# Design review of a minibinder against IscA

A phenylalanine on a strand of the target stood out at this site, offering the binder both a backbone to pair with and an aromatic ring to lean on. The target was the Fe-S cluster assembly iron-binding protein IscA from Pseudonocardiaceae, and the binder was a 79-residue miniprotein.

Target sequence: MLALTDAAADAITALTTQEGQQDNGGLRFSVQEDEQSGAALALTLAEQPESGDEVVKAEDGARVFLEAQAAELLSDKVLDVQPDDEGQLNFAIRDQD

Starting binder sequence: SLKYFKEALEKGIEFDEELLRIAGGKVIIRFYEDEKAYLELFVKGFRFSRVVDINDKKAIREVRRELRKLARKLKKELQ

Folding the sequences together gives this model.
Amino acid sequence: MLALTDAAADAITALTTQEGQQDNGGLRFSVQEDEQSGAALALTLAEQPESGDEVVKAEDGARVFLEAQAAELLSDKVLDVQPDDEGQLNFAIRDQD
Amino acid sequence: SLKYFKEALEKGIEFDEELLRIAGGKVIIRFYEDEKAYLELFVKGFRFSRVVDINDKKAIREVRRELRKLARKLKKELQ
């Protein structure tokens, strides 16, 4: 199951609150695989999970929604957040090690 | 094709938070065999895209900055 750092949970809460989606919204991950186009990772701010999504919920109420293939591929990863040198938050997916 | 996605995951994948907001919440990264990534950003039905070496952190940062600038300009013009 994808792990969330405290920083990632805080960033997701901030994003959903700024977009007015704090009650049910979250950050949604999906993967599309196509022989001709390759694999694509898509991130969306979603108002609610799609049917069949895995829901990862942090103690502060932050939510991540994982489409079935994304849930499998990210099951051993960590979602983290780091600010860049301009103060912009960057979500990072990395190994738990 | 999934092989290259898994290799990118091992090296780390980053997403710009502001691009998520500007794009109406949609950012896509596509991975293919020469370790290039195709970054797509959708804003109000418009698609912006760039190809970047996933191993070149400076190039990735510059492309993300360029996409933010383009997306902010479009958002302002549509207000």

That phenylalanine was target F91. The binder's first strand paired with target F91 and I93, and its second with target A39, L41 and L43. Its first helix lay against target L73 and L74, its second reached target L15 and L89, and its third brought arginines to target E86.

Nothing was measured in the lab: the structures were computed, and each effect was judged from the predicted interface. Every mutant was made from the best design so far, called the parent, and all changes were in the binder.

1. L2E replaced a first-helix leucine that rested against target E33 and L73. The change was predicted to impair binding, and the mutant could not be placed reliably on the target. A glutamate probably covered target L73 poorly while bringing negative charge close to E33.

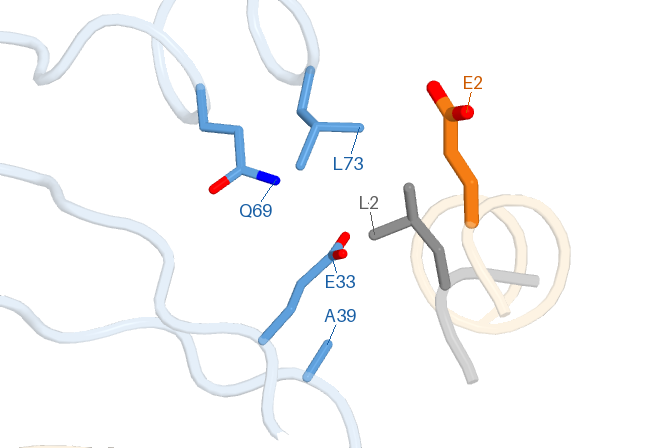
L2E near target E33, A39, Q69 and L73, with the old side chain in gray, the new one in orange and target residues in blue. These views use one predicted model apiece and draw its polar contacts as dashes; the discussion ignores those that don't recur across predictions.

2. E17G/K26I altered a second-helix glutamate that touched target L15, L89 and F91, and a second-strand lysine that touched target T44. The mutant came out ahead in the prediction and became the parent. Binder G17 kept only the backbone hydrogen bond to target L89, I26 stayed against target T44, and E14 gained a hydrogen bond to target N90. Removing a charge from hydrophobic surroundings may have helped, as may isoleucine's preference for strands, but neither change was tested alone.

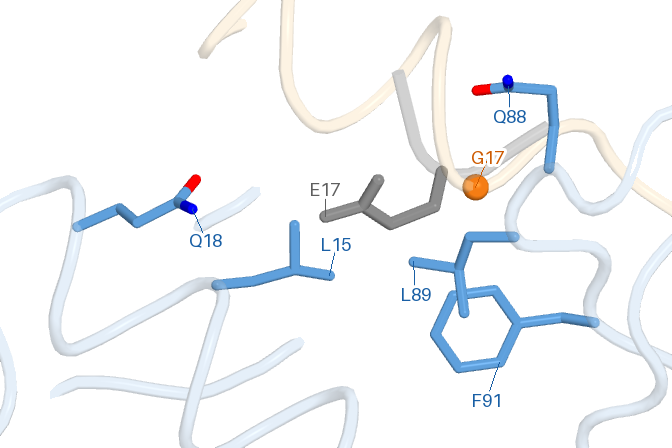
E17G with target L15, Q18, Q88, L89 and F91.

3. E14A/F15Y changed neighbours on the first strand. Binder E14 had touched target N90 and A92, while F15 had paired with the backbone of target F91 and sat among target L27, F29, L43, L79, F91 and I93. The predicted effect was strongly negative, and no dependable complex emerged. A tyrosine hydroxyl may have been hard to bury in that hydrophobic pocket, though alanine also gave up the side-chain hydrogen bond to target N90.

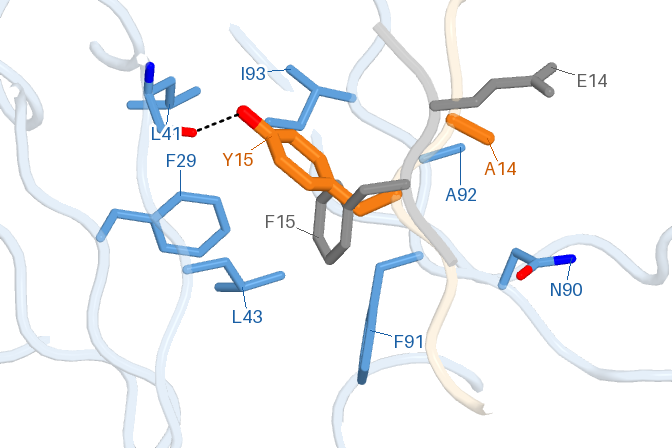
E14A/F15Y with target F29, L43, N90, F91, A92 and I93.

4. E14P/I29V/R65A changed the glutamate beside target N90 and A92, an isoleucine paired through its backbone with target L41, and an arginine salt-bridged to target E86. This mutant underperformed badly in silico, and its position on the target was uncertain. Proline was a plausible cause, since it lacks an amide hydrogen and tends to distort strands, but the other changes could have contributed.

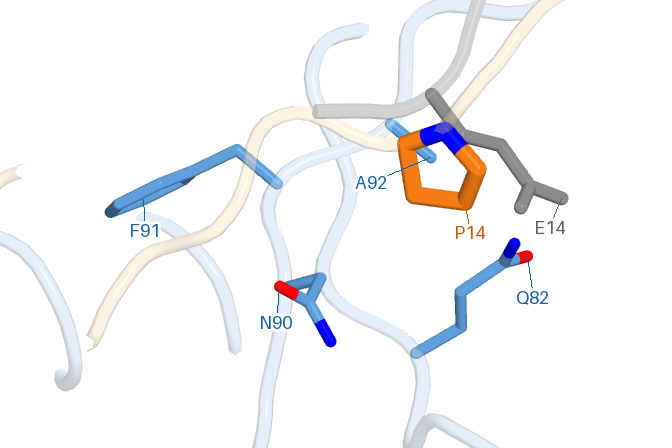
E14P with target Q82, N90, F91 and A92.

5. F15N put a small amide in place of the ring that occupied the pocket around target F29, L43 and F91. It was predicted to be severely damaging, with no trustworthy binding arrangement. As a lone change, it pointed to binder F15 itself: asparagine presumably left the pocket underfilled and found few polar partners there.

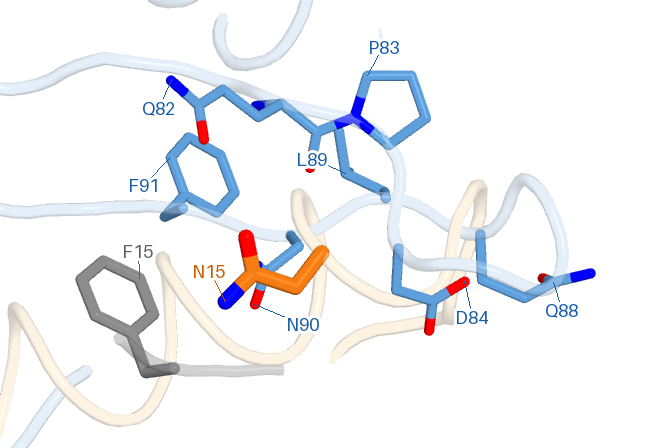
F15N, laid onto the parent's pose, with target Q82, D84, Q88, L89, N90 and F91.

6. F15L exchanged the same ring, with its contacts to target L27, F29, L43, L79, F91 and I93, for an aliphatic side chain. The mutant came out far behind in the prediction, and its contacts could not be assigned with confidence. Hydrophobicity alone was apparently insufficient, suggesting that the pocket favored the size and flat shape of phenylalanine.

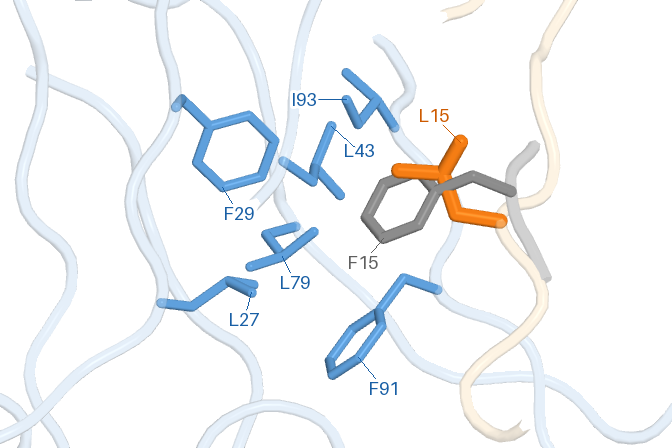
F15L with target L27, F29, L43, L79, F91 and I93.

7. F15E/I28H replaced the pocket phenylalanine and a second-strand isoleucine lying against target A42. The pair was predicted to impair binding severely, and the docking was unresolved. The cost of burying a charge at binder position 15 could account for this, so little could be concluded about the histidine.

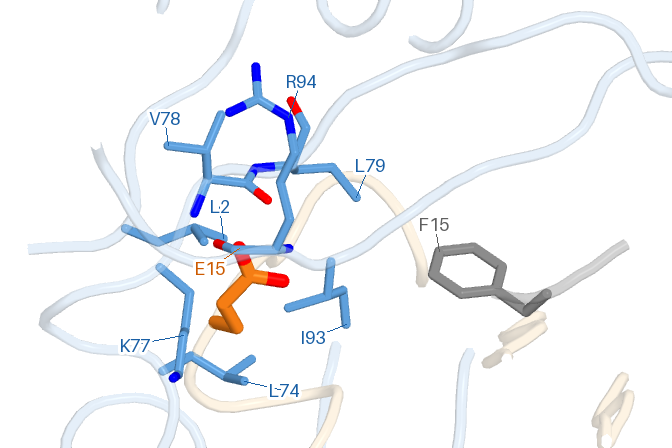
F15E, laid onto the parent's pose, with target L74, K77, V78, L79, I93 and R94.

8. S1Y/L20I/I29V changed the terminal serine that grazed target E33 and A39, a second-helix leucine against target L45, and the isoleucine paired with target L41. The predicted effect was large and negative. No reliable interface was available to explain it. Added bulk at the terminus or a beta-branched residue in the helix might have interfered, and I29V was again not isolated.

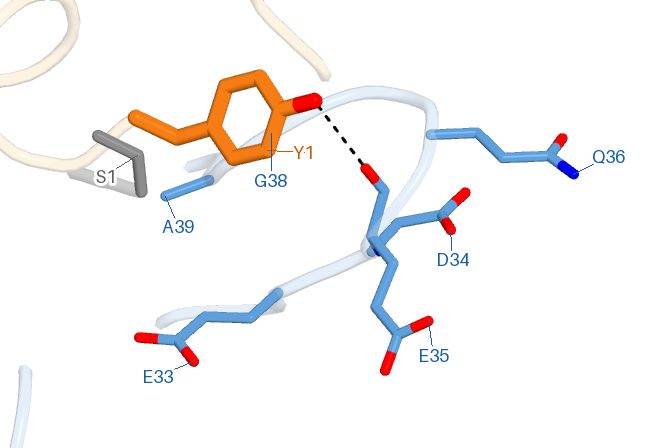
S1Y with target E33, D34, E35, Q36, G38 and A39.

9. L2A/F5A/F31I shortened three hydrophobic side chains. Binder L2 had touched target E33 and L73, F5 had covered target V31, A39, L41 and L73, and F31 had paired with the backbone of target A39. The mutant fell far behind the parent in the prediction and had no well-defined placement. The two alanines probably removed much of the first helix's hydrophobic face, although F31I may have shared the cost.

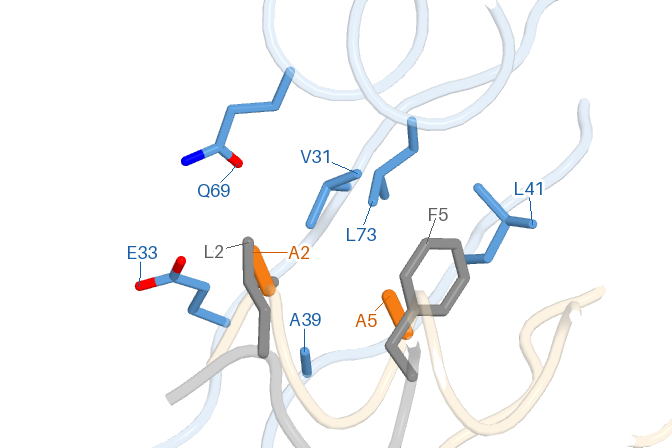
L2A/F5A with target V31, E33, A39, L41, Q69 and L73.

10. L2M/L20A/R61E changed the leucine on target E33 and L73, the leucine on target L45, and a third-helix arginine salt-bridged to target D85. Together they were predicted to be highly damaging. Binder M2 retained both contacts, but A20 hardly reached target L45, and E61 lay near the negative charge of target D84. Charge reversal beside an acidic loop and lost hydrophobic contact seemed likelier causes than the methionine.

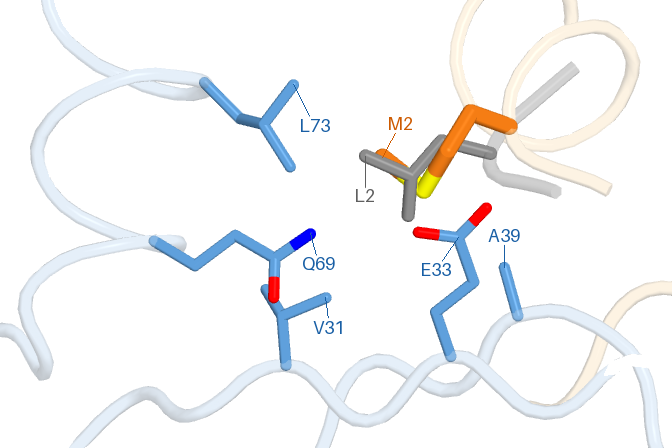
L2M with target V31, E33, A39, Q69 and L73.

11. Y32M replaced a second-strand tyrosine that only brushed target S37. The mutant outperformed the parent in silico by a wide margin and was carried forward. Binder M32 made no consistent contact with the target, so the contacts did not explain the gain. A flexible side chain may have let this end of the strand settle more easily than a bulky ring did.

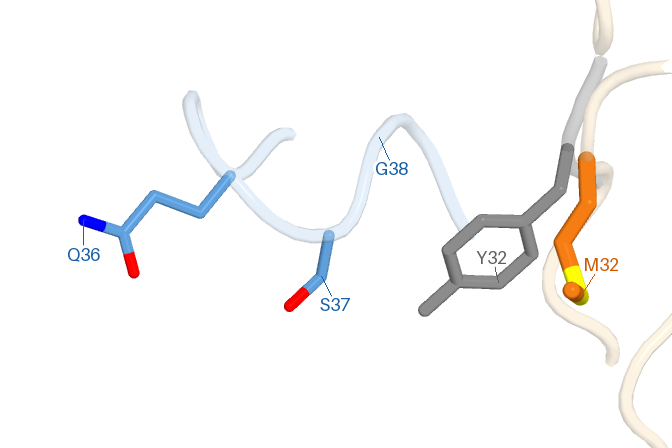
Y32M with target Q36, S37 and G38.

12. G25A/I28V/L70E changed a loop glycine whose backbone bonded to target L45, the isoleucine on target A42, and a third-helix leucine with no regular target partner. The combination was predicted to be advantageous and became the parent. The backbone of binder A25 now bonded to target T44, and V28 stayed on target A42. Binder E18 gained contact with target L89, including a hydrogen bond to its backbone, while L20 traded target L45 for L15. A small repositioning of the second helix may have helped, but no single change could be credited.

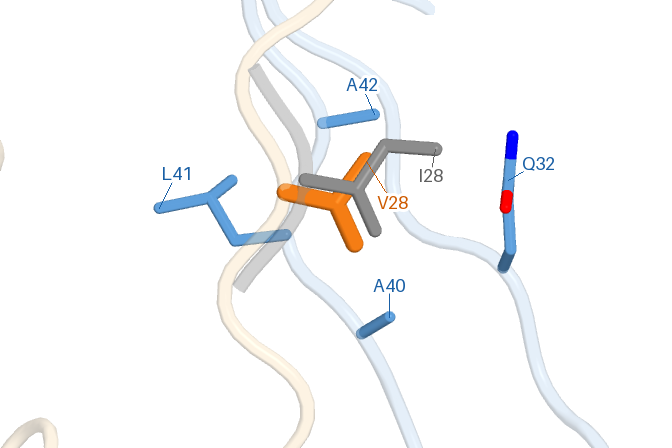
I28V with target Q32, A40, L41 and A42.

13. R21S/F42Y/V63A replaced an arginine that hydrogen-bonded to target Q18 through both backbone and side chain, along with two residues off the interface in the third strand and third helix. The mutant underperformed in silico. Binder S21 only skimmed target L15, Q18 and E19, while E18 lost target L89 and L20 lost target L15. The arginine may have helped hold the second helix in place, though the other changes could have acted through the fold.

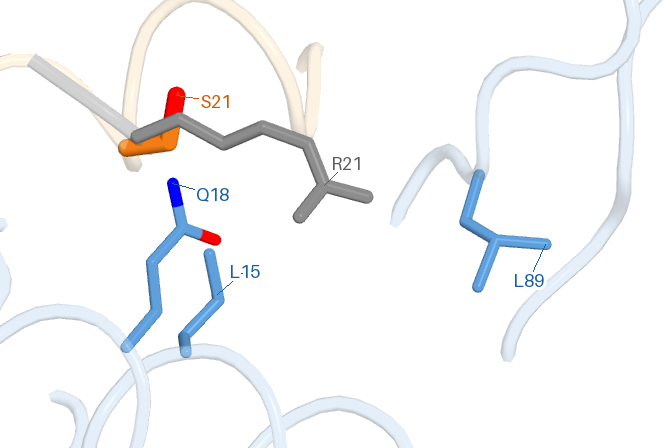
R21S with target L15, Q18 and L89.

14. L2E/E10K changed the leucine against target E33 and L73 and a first-helix glutamate in marginal contact with target D95. Binding was predicted to be greatly impaired. Binder E2 kept only target L73, and K10 remained marginal at target D95, forming no salt bridge. Binder L9 lost target L74, and F31 lost its backbone bond to target A39, suggesting that the first helix and the nearby strand end had loosened.

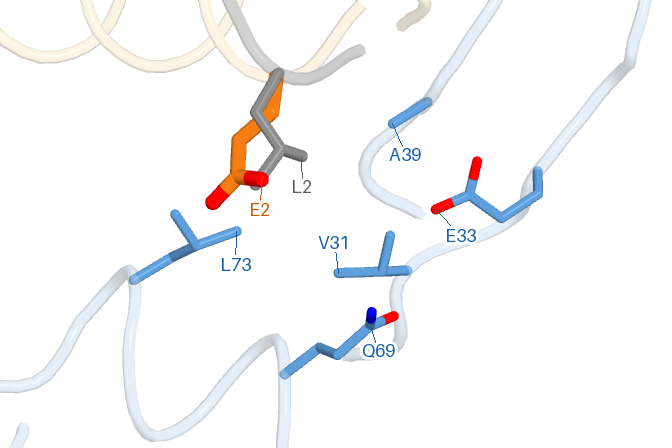
L2E with target V31, E33, A39, Q69 and L73.

15. V43I enlarged a third-strand valine that had no persistent contact with the target. The predicted effect was negative. The isoleucine also stayed off the interface, yet binder E18 lost its contact and hydrogen bond with target L89, while R21 gained contact with target L15. The extra bulk may have nudged the second helix from within the binder.

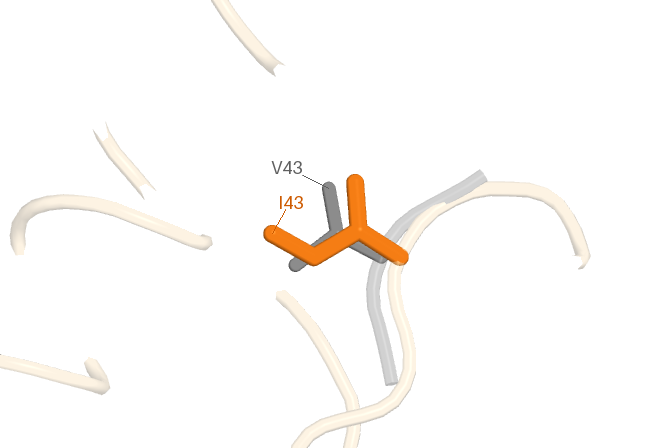
V43I, with no target residue close enough to be drawn.

16. L2E/K75L replaced the leucine on target E33 and L73 and a third-helix lysine outside the interface. The mutant came out far behind in the prediction. Binder E2 sat near the like charge of target E33, and L75 found no target partner. Binder R30 gained a hydrogen bond to target S37, but E18 lost target L89 and L20 lost target L15. The result was consistent with glutamate being a poor match for a patch that was both hydrophobic and acidic.

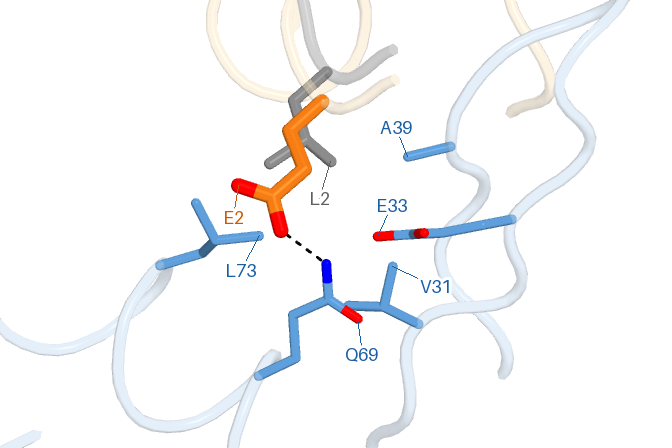
L2E beside target V31, E33, A39, Q69 and L73.

17. R21S/V63A changed the arginine bonded to target Q18 and the third-helix valine off the interface, this time leaving binder F42 in place. The pair was predicted to be very damaging. Binder S21 made only glancing contacts, L2 lost target E33 and L73, and L9 lost target L74. Comparison with mutant 13 suggested that F42Y had softened the loss there, but the effects of R21S and V63A could not be separated.

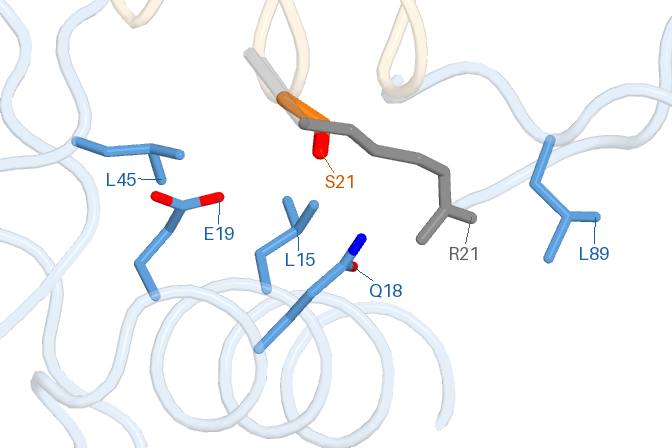
R21S with target L15, Q18, E19, L45 and L89.

18. L2E/R21S combined changes to the leucine on target E33 and L73 and the arginine on target Q18. The mutant underperformed heavily in silico. Binder S21 managed a hydrogen bond to target Q18, but E2 had no lasting target contact, L9 lost target L74 and K77, and F15 lost target L79. Much of the loss lay along the first helix, which cast suspicion on L2E without clearing R21S.

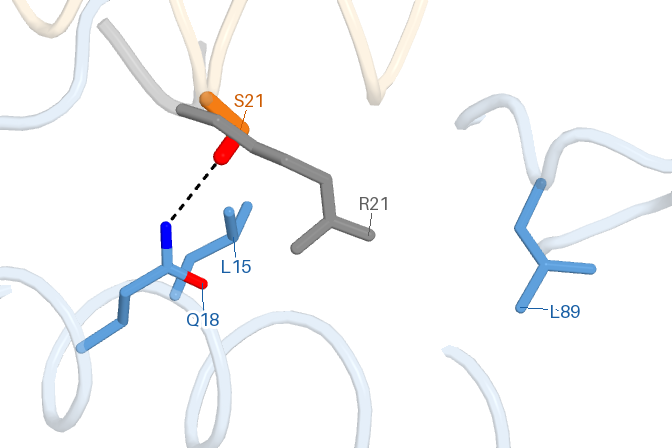
R21S beside target L15, Q18 and L89.

19. I22M replaced an isoleucine that lay in the loop after the second helix and made no sustained target contact. The predicted effect was strongly negative. Methionine did not engage the target either. Binder R21 gained contact with target L15, but L9 lost target L74 and K77, and E14 lost its hydrogen bond to target N90. These indirect losses hinted that the isoleucine supported the binder's own packing.

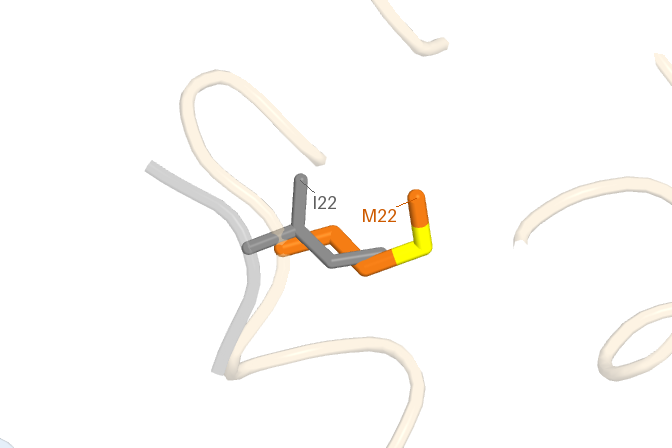
I22M, with no target residue near enough to be shown.

The best design overall was mutant 12, which carried E17G/G25A/K26I/I28V/Y32M/L70E. It came out far ahead of the starting design in the prediction, and its interface was modelled with confidence.

Final binder sequence: SLKYFKEALEKGIEFDGELLRIAGAIVVIRFMEDEKAYLELFVKGFRFSRVVDINDKKAIREVRRELRKEARKLKKELQ

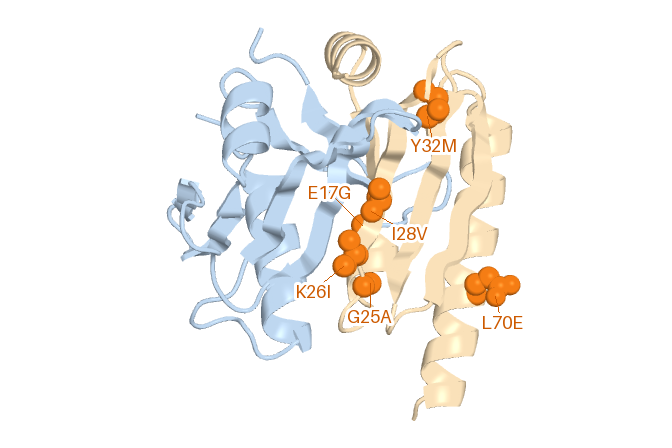
The whole final complex, with the target in pale blue, the binder in pale orange and the side chains that differ from the start as orange spheres.

The predictions favored a binder that paired with two target strands and filled the hydrophobic pocket beside them. Binder I13, F15 and G17 made backbone bonds to target I93, F91 and L89, while binder V27, I29 and F31 did so with target L43, L41 and A39. The clearest side-chain preference was phenylalanine at binder position 15, set among target F29, L43, L79, F91 and I93. Leucine and asparagine were each strongly disfavored there, as were mutants containing tyrosine or glutamate.

Around that centre, the favored designs kept a hydrophobic face of binder L2, F5 and L9 over target V31, L41, L73 and L74. They also kept binder L20 and R21 near target L15 and Q18, and binder R61, R65 and R68 facing the acidic loop of target D84, D85 and E86. Most evidence for these positions came from combined changes, as did the support for glycine at binder position 17 and beta-branched residues at 26 and 28. Methionine in place of tyrosine at 32 was the only gain traced to a single change.

The predictions argued against glutamate at binder position 2 and, less directly, against a negative charge facing the acidic loop or short side chains at 5, 20 and 21. They also favored leaving binder I22 and V43 alone, since even conservative changes at these positions outside the interface were predicted to impair binding.